# Edits to an antibody Fv against bacterial acyl carrier protein

Target, acyl carrier protein: MTTTEKVCELILELKKKNISPADLKPEALLVDDLNLDSLDFTELMVLAEDAFAIQIPLEDTESLKTIGDAVEYFDKRLAG

Starting Fv, numbered sequentially along each chain: VH: EVKLQESGPSLVKPSQTLSLTCSVTGDSVTDNFWSWIRQFPGNRLEYMGFVLRRGATAYNPSLKSRISITRDTSKNQYYLDLNSVTTEDTAVYYCANLPFEYWGQGTTVTVSS VL: DIELTQSPATLSVTPGNSVSISCRASQSYVDIAGRQLFFWYQQKSHESPRLLIKYVSESLSGIPSRFSGSGSGTDFTLSINSVETEDLAVYFCQQWLGTPITFGGGTKLEIK

Backbone model:
Amino acid sequence: MTTTEKVCELILELKKKNISPADLKPEALLVDDLNLDSLDFTELMVLAEDAFAIQIPLEDTESLKTIGDAVEYFDKRLAG
Amino acid sequence: EVKLQESGPSLVKPSQTLSLTCSVTGDSVTDNFWSWIRQFPGNRLEYMGFVLRRGATAYNPSLKSRISITRDTSKNQYYLDLNSVTTEDTAVYYCANLPFEYWGQGTTVTVSS
Amino acid sequence: DIELTQSPATLSVTPGNSVSISCRASQSYVDIAGRQLFFWYQQKSHESPRLLIKYVSESLSGIPSRFSGSGSGTDFTLSINSVETEDLAVYFCQQWLGTPITFGGGTKLEIK
Repeated sequence: MTTTEKVCELILELKKKNISPADLKPEALLVDDLNLDSLDFTELMVLAEDAFAIQIPLEDTESLKTIGDAVEYFDKRLAG
Repeated sequence: EVKLQESGPSLVKPSQTLSLTCSVTGDSVTDNFWSWIRQFPGNRLEYMGFVLRRGATAYNPSLKSRISITRDTSKNQYYLDLNSVTTEDTAVYYCANLPFEYWGQGTTVTVSS
Repeated sequence: DIELTQSPATLSVTPGNSVSISCRASQSYVDIAGRQLFFWYQQKSHESPRLLIKYVSESLSGIPSRFSGSGSGTDFTLSINSVETEDLAVYFCQQWLGTPITFGGGTKLEIK
């Protein structure tokens, strides 16, 4: 599975009733478009650390505004 | 109104497993993050861990080798297991949601021979 | 771990006067929604902690308006305007800026 597919699956699992797969575009804003609150984001980060087998430093999360930002971040972490 | 209530033994012997139950009413155990916090003699508070809405857990690294948090959605309860306890685990144990708005009343656990 | 340094450890005040309790975090963070996950609690003798202030400065229903929070970056303050005798308690700051969640060491407020 691609990084994009994994990220989108996690978001769909968190937001089942409120989001369809068609809403999961790279430019979609996690807060404003997908309505992630602080608990949702925390859960997404914990699930992502497990799914990608990485640790996400606190300072790295401040730049993750869109699905595309998250995918790019995880691609970089997995290449290094 | 969300209410939490801790239950379990008040005395545990060293090397045993401390097991506590939190009963939740007024909310579903699947609808929030649910945590365990303890308070040592001298008032120091320590976050122990929480269970996510979908059942995954996050633990304080200081406890990660000894702690397990689980839940039973049919009973609307979640649990703490702390393995291999020592006298340094003597504390008041609280259950709470996350962020910590609703707290149980706390249960005192003494670890002693 | 993000360490929280609370000061002073003990504070003694005459009813009607105002006080401030300081908490300094070793690191700062702003959550996905632009808020700092920083909280203040009151704990009276033989009671569970009670949430007073969430997200640095946001008040809760049922908390007297004399309690207020402020701060930014790494420096946070709980203010109690016109202290009352029922405010005798230990006050804790708490952060959820990262894992693990940590608490300050507490400030005991004594009433003269």

All structures and effects on binding were computed, not measured.

## Light-chain Y29W and L37Y

Light-chain Y29W with L37Y was predicted to weaken binding greatly. In CDR-L1, Tyr29 had packed against target Leu58 and Glu62 and hydrogen-bonded to Thr61, while Leu37 grazed target Ser38. The mutant could not be placed reliably, so its contacts offered no explanation. The starting design remained the template.

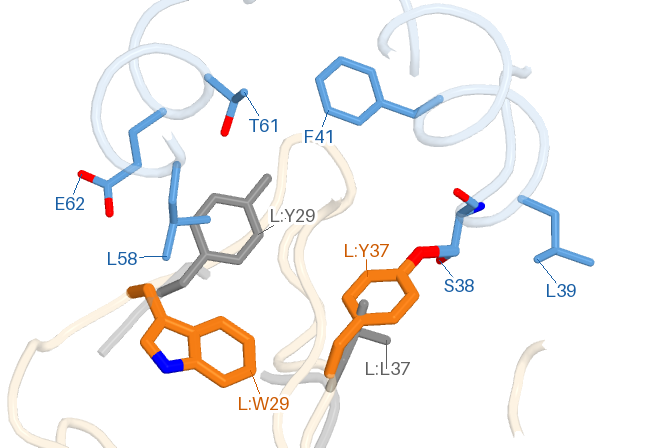
Light-chain Y29W and L37Y near target Ser38, Leu58 and Thr61, with old side chains gray, new ones orange and target residues blue. These views use one predicted model apiece and draw its polar contacts as dashes; a bond that most other predictions lack is treated as absent in the text.

## Heavy-chain F33H and R54D

Heavy-chain F33H with R54D left predicted binding about the same, and the template was kept. In CDR-H1, His33 traded packing on target Leu39, Thr42 and Glu43 for a hydrogen bond to Glu43. In CDR-H2, Asp54 brought like charge near target Glu13. New light-chain contacts with target Ser38 and Phe41 may have compensated.

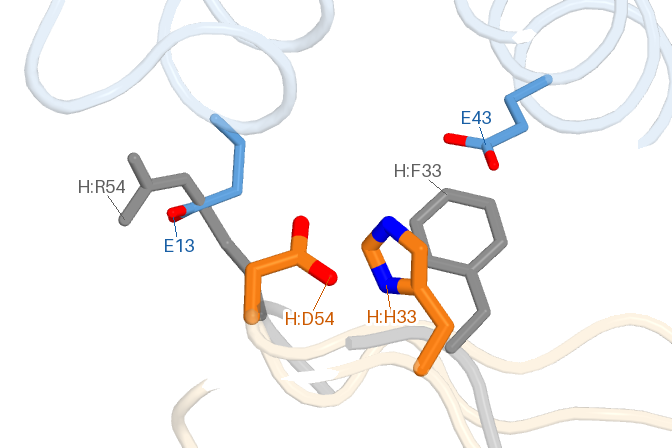
Heavy-chain F33H and R54D near target Glu13 and Glu43, with the old binder superposed on the new pose.

## Heavy-chain R53H and light-chain Q27M

The mutant carrying heavy-chain R53H and light-chain Q27M was a poorer predicted binder. Arg53 had formed salt bridges with target Asp40 and Glu43, whereas the largely neutral histidine met Glu13 and Lys16 instead. Met27 packed on target Leu58, apparently without making up the difference.

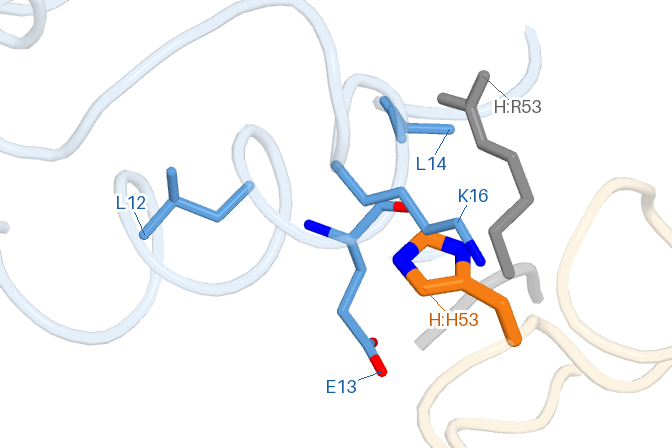
Heavy-chain R53H near target Glu13 and Lys16, with the old binder superposed on the new pose.

## Heavy-chain N32S and R53K

Heavy-chain N32S with R53K made little predicted difference and was not retained. Neither residue at position 32 held a steady target contact, nor did Lys53. Losing the salt bridges was thus tolerated here, perhaps because lysine kept a positive charge near the acidic surface.

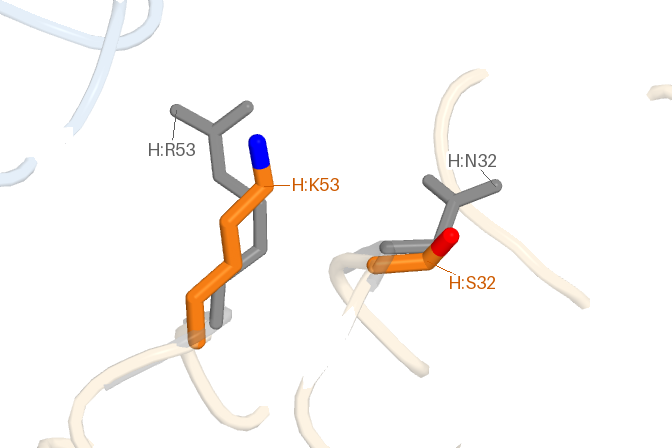
Heavy-chain N32S and R53K, with the old binder superposed on the new pose and no target residue close enough to draw.

## Light-chain G98L and P100L

Light-chain G98L with P100L gave a large predicted gain and became the template. In CDR-L3, Gly98 had only brushed target Leu58, but Leu98 packed against Phe41, Thr42, Leu58 and Thr61. Covering this largely nonpolar patch plausibly helped. Leu100 made no steady contact, though replacing proline could have altered the loop. Light-chain Tyr29 lost its hydrogen bond to target Thr61.

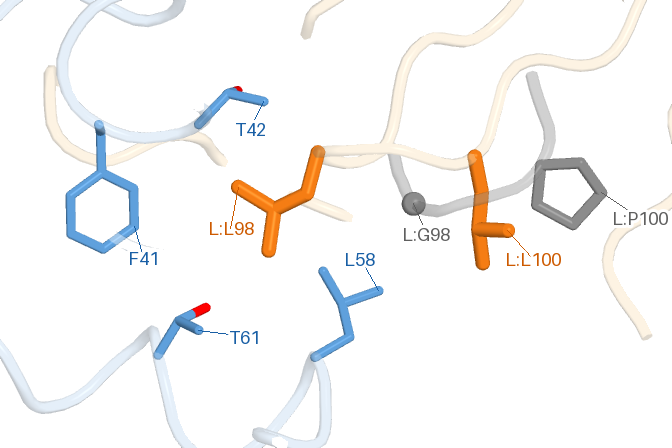
Light-chain G98L and P100L near target Phe41, Thr42, Leu58 and Thr61, with the old binder superposed on the new pose.

## Heavy-chain F50G and light-chain Y29L

With heavy-chain F50G and light-chain Y29L, the Fv was predicted to bind far more weakly. Leu29 lost the tyrosine's packing on target Leu58. Phe50 had scarcely reached target Thr42, but its ring may have supported neighbors, since heavy-chain Phe33 also lost contact with that threonine.

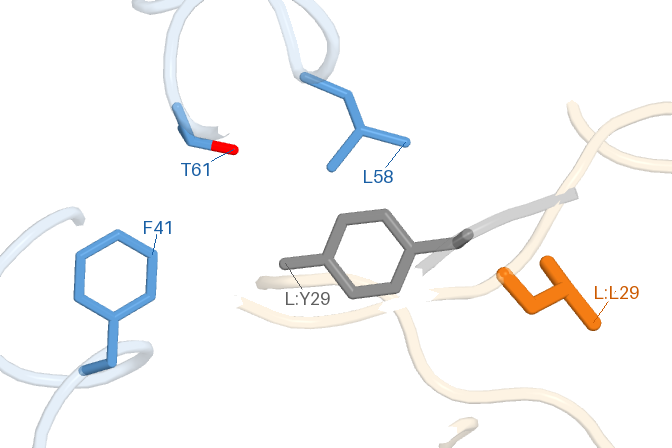
Light-chain Y29L near target Phe41, Leu58 and Thr61.

## Light-chain Y29D and I32L

Light-chain Y29D with I32L produced a predicted loss. Asp29 no longer packed on target Leu58. Ile32 had lain against target Leu30, Val31 and Phe41, whereas the differently branched leucine kept only Phe41. Light-chain Asp31 also lost its hydrogen bond to target Ser38.

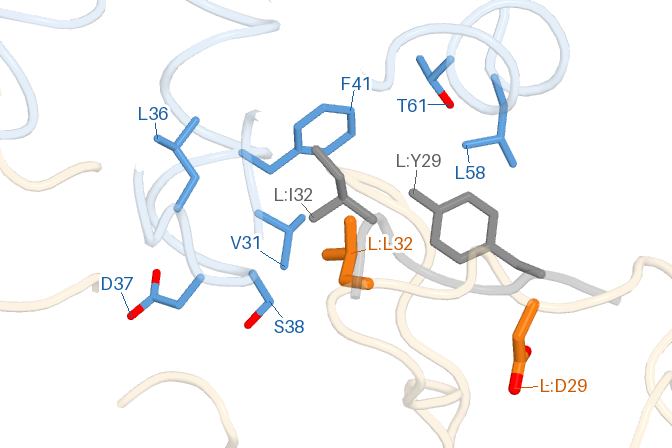
Light-chain Y29D and I32L near target Val31, Phe41 and Leu58.

## Heavy-chain F33L and R53L

Heavy-chain F33L with R53L made a much poorer predicted binder. Leu33 retained target Leu39 but lost Thr42 and Glu43. Leu53 could not form salt bridges with target Asp40 and Glu43, so reduced packing and lost charge may both have contributed.

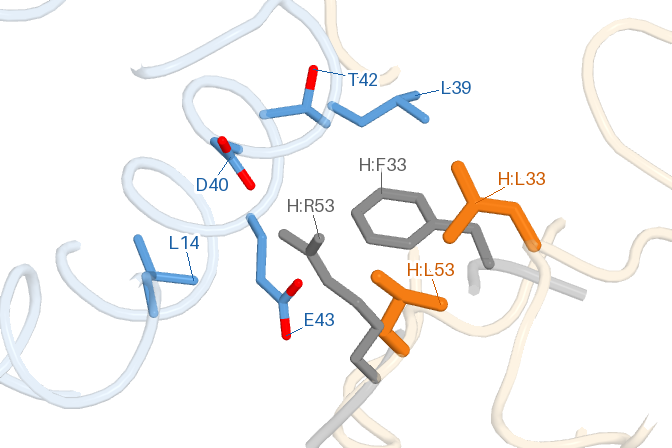
Heavy-chain F33L and R53L near target Leu39, Asp40, Thr42 and Glu43.

## Light-chain Y29L and L98S

Combining light-chain Y29L and L98S was predicted to weaken binding sharply. Leu29 again lost target Leu58. The small, polar Ser98 gave up the leucine's packing and made only a backbone hydrogen bond to target Thr42, probably leaving the nonpolar patch poorly covered.

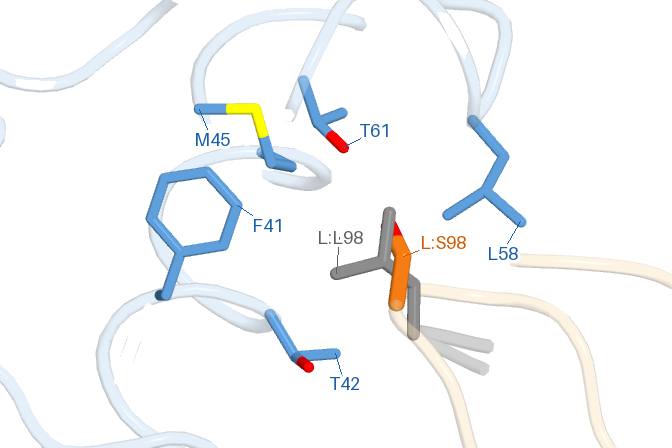
Light-chain L98S near target Phe41, Thr42, Leu58 and Thr61.

## Heavy-chain L52F and light-chain L98E

Heavy-chain L52F with light-chain L98E brought a large predicted loss. Glu98 hydrogen-bonded to target Thr61 and kept Leu58, but lost Phe41 and Thr42, and its charge likely suited the patch poorly. Phe52 added target Thr42 to its packing on Glu43 and Val46, possibly displacing heavy-chain Phe33, which lost Thr42 and Glu43.

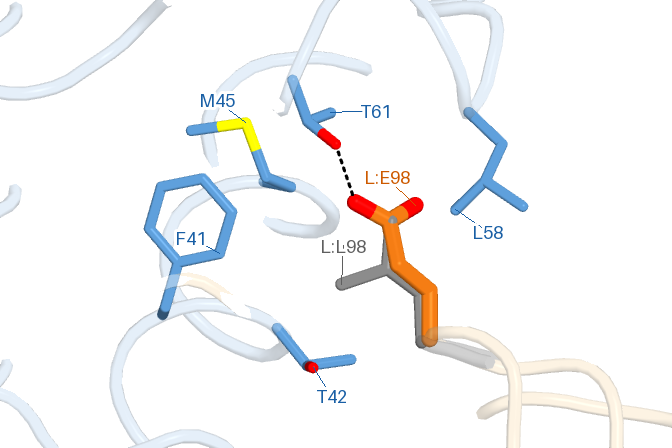
Light-chain L98E near target Phe41, Thr42, Leu58 and Thr61.

## Light-chain A33V and L98Y

Light-chain A33V with L98Y left predicted binding essentially unchanged, so the template stood. Val33 packed on target Val31, which alanine had only grazed. Tyr98 kept target Thr42 and Thr61 and exchanged Phe41 and Leu58 for Met45 and a hydrogen bond to Glu49, suggesting that another bulky, uncharged residue could serve.

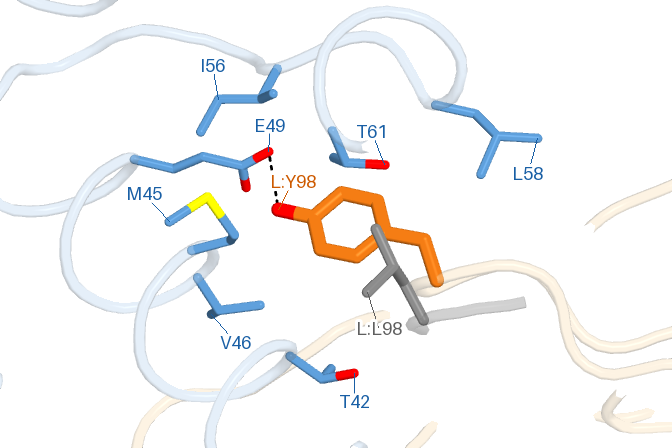
Light-chain L98Y near target Thr42, Met45, Glu49 and Thr61.

## Light-chain R35H and W96L

Light-chain R35H with W96L was predicted to bind about as tightly as the template, which was kept. Leu96 lost most of the tryptophan's packing on target Ser38 and Leu39. New hydrogen bonds, from His35 to target Ser38 and from light-chain Tyr29 to target Thr61, may have offset this.

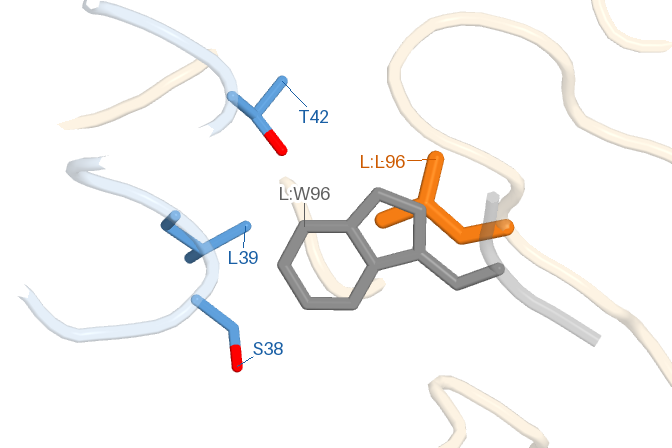
Light-chain W96L near target Ser38, Leu39 and Thr42.

## Heavy-chain R54L and light-chain A33R

Heavy-chain R54L with light-chain A33R was predicted to strengthen binding, and both edits were carried forward. Leu54 gave up a salt bridge to target Glu13 but packed on Glu13, Leu14 and Glu43, keeping the backbone hydrogen bond to Glu43. Arg33 reached much farther than alanine, packing on target Val31 and Asp37 and hydrogen-bonding to Asn35 and the backbones of Asn35 and Leu36. Either edit could have driven the gain.

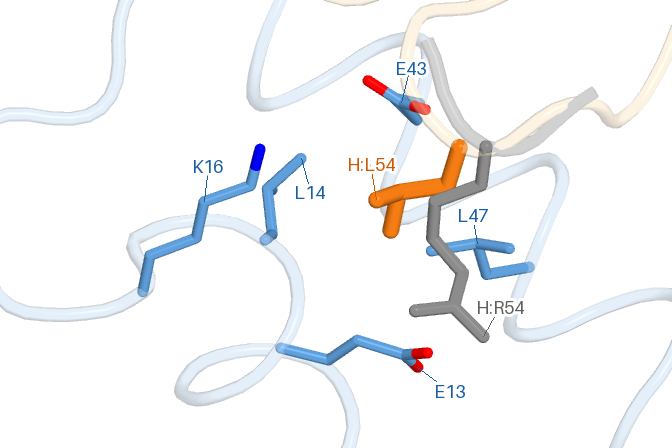
Heavy-chain R54L near target Glu13, Leu14 and Glu43.

## Heavy-chain R53N and light-chain L97F

A predicted loss followed heavy-chain R53N with light-chain L97F. The short, neutral Asn53 kept the backbone hydrogen bond to target Glu43 but lost the salt bridges and the packing on Leu39. Phe97 met target Leu58 as leucine had, making position 53 the likelier cause.

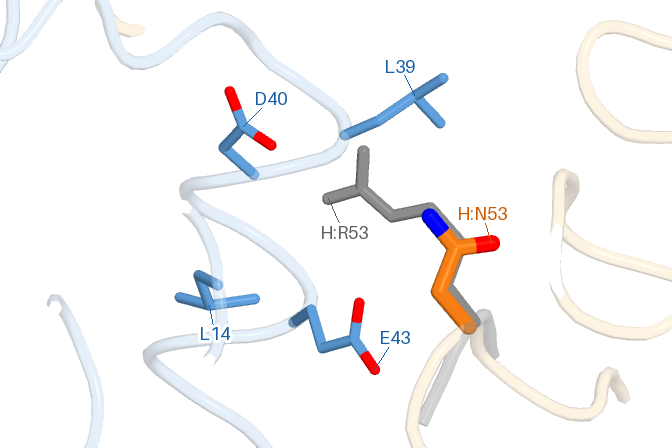
Heavy-chain R53N near target Leu39, Asp40 and Glu43.

## Heavy-chain L54F and light-chain R33E

Heavy-chain L54F with light-chain R33E was predicted to bind more weakly. Phe54 preserved the leucine's contacts. Glu33 hydrogen-bonded to target Ser38 but lost Val31, Asn35 and Leu36. Unlike arginine, glutamate cannot donate hydrogen bonds to backbone carbonyls, and its charge probably sat poorly beside target Asp37.

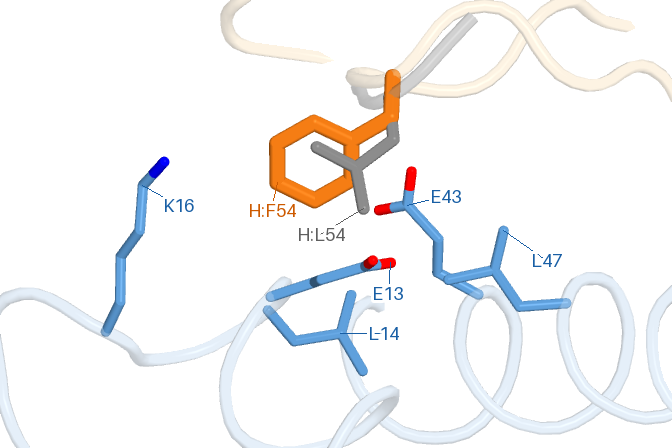
Heavy-chain L54F near target Glu13, Leu14 and Glu43.

## Light-chain D31L and L98Y

The light-chain D31L and L98Y mutant was a far poorer predicted binder. Leu31 replaced a hydrogen bond to target Ser38 with packing on Ser38 and Phe41. Nearby, light-chain Ile32 lost target Phe41 and light-chain Arg33 lost target Asn35. Tyr98 again reached target Met45 and Glu49. Its tolerance on an earlier template suggested that D31L had unsettled CDR-L1.

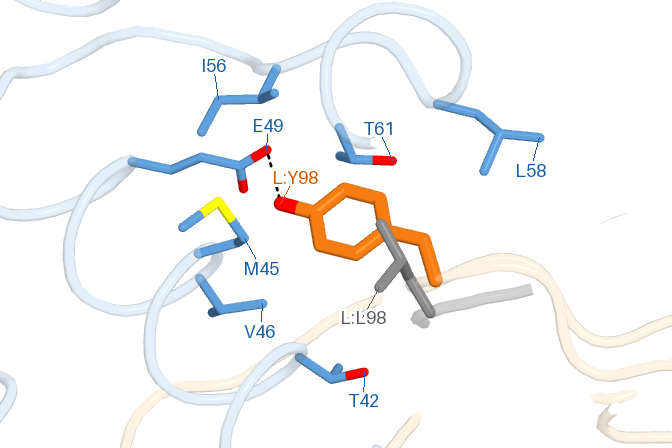
Light-chain L98Y near target Met45, Glu49, Leu58 and Thr61.

## Heavy-chain A56K and light-chain L97A

Heavy-chain A56K with light-chain L97A gave a better predicted binder, which became the template. Ala56 had only skimmed target Val46 and Asp50. Lysine laid its aliphatic stem on Val46 and Leu47 and formed a salt bridge with Asp50, plausibly explaining the gain. Ala97 still packed on target Leu58.

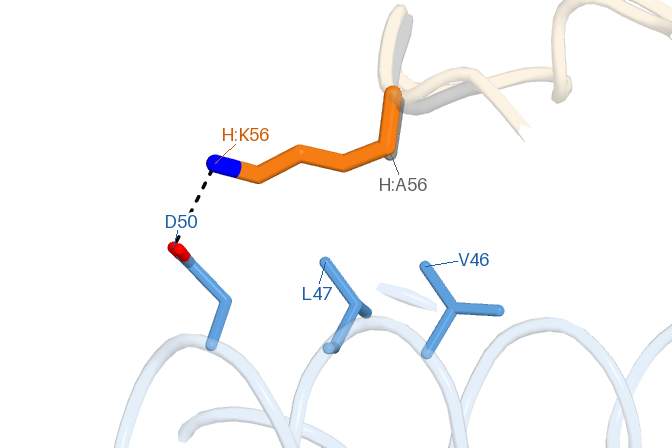
Heavy-chain A56K near target Val46, Leu47 and Asp50.

## Heavy-chain F33K and K56Y

Heavy-chain F33K with K56Y was predicted to weaken binding substantially. Lys33 kept only target Leu39, losing the ring's packing on Thr42 and Glu43. Tyr56 packed on target Val46, Leu47 and Asp50 but formed no salt bridge. Either loss could have mattered.

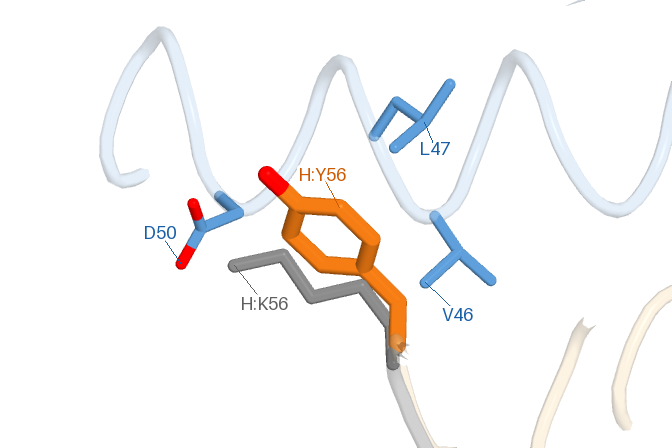
Heavy-chain K56Y near target Val46, Leu47 and Asp50.

## Final design

The best design carried heavy-chain R54L and A56K and light-chain A33R, L97A, G98L and P100L. It had a confidently modelled interface and was predicted to bind far more tightly than the starting Fv.

Final sequence: VH: EVKLQESGPSLVKPSQTLSLTCSVTGDSVTDNFWSWIRQFPGNRLEYMGFVLRLGKTAYNPSLKSRISITRDTSKNQYYLDLNSVTTEDTAVYYCANLPFEYWGQGTTVTVSS VL: DIELTQSPATLSVTPGNSVSISCRASQSYVDIRGRQLFFWYQQKSHESPRLLIKYVSESLSGIPSRFSGSGSGTDFTLSINSVETEDLAVYFCQQWALTLITFGGGTKLEIK

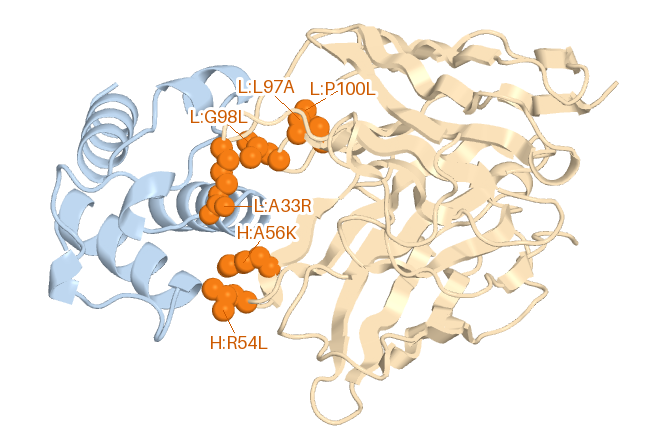
The final complex, with the target pale blue, the binder pale orange and side chains that differ from the start as orange spheres.

## What the predictions favored

Because edits came in pairs, each preference was an inference. The predictions favored nonpolar cover of the target's Phe41 and Leu58 region: a bulky, uncharged residue at light-chain 98, with light-chain Tyr29 and Ile32 alongside. Heavy-chain Phe33, Leu52 and Leu54 packed around target Glu43, and light-chain Trp96 against target Leu39.

They also favored long, positive side chains at acidic sites: heavy-chain Arg53 at target Asp40 and Glu43, heavy-chain Lys56 at target Asp50, and light-chain Arg33 along the target loop from Asn35 to Asp37. Light-chain Asp31 supplied a hydrogen bond to target Ser38.

On the light chain, the predictions argued against replacing Tyr29 or Asp31, and against serine or glutamate at 98 and glutamate at 33. On the heavy chain, they argued against neutral residues at 53, tyrosine at 56, and leucine or lysine at 33, where histidine was tolerated.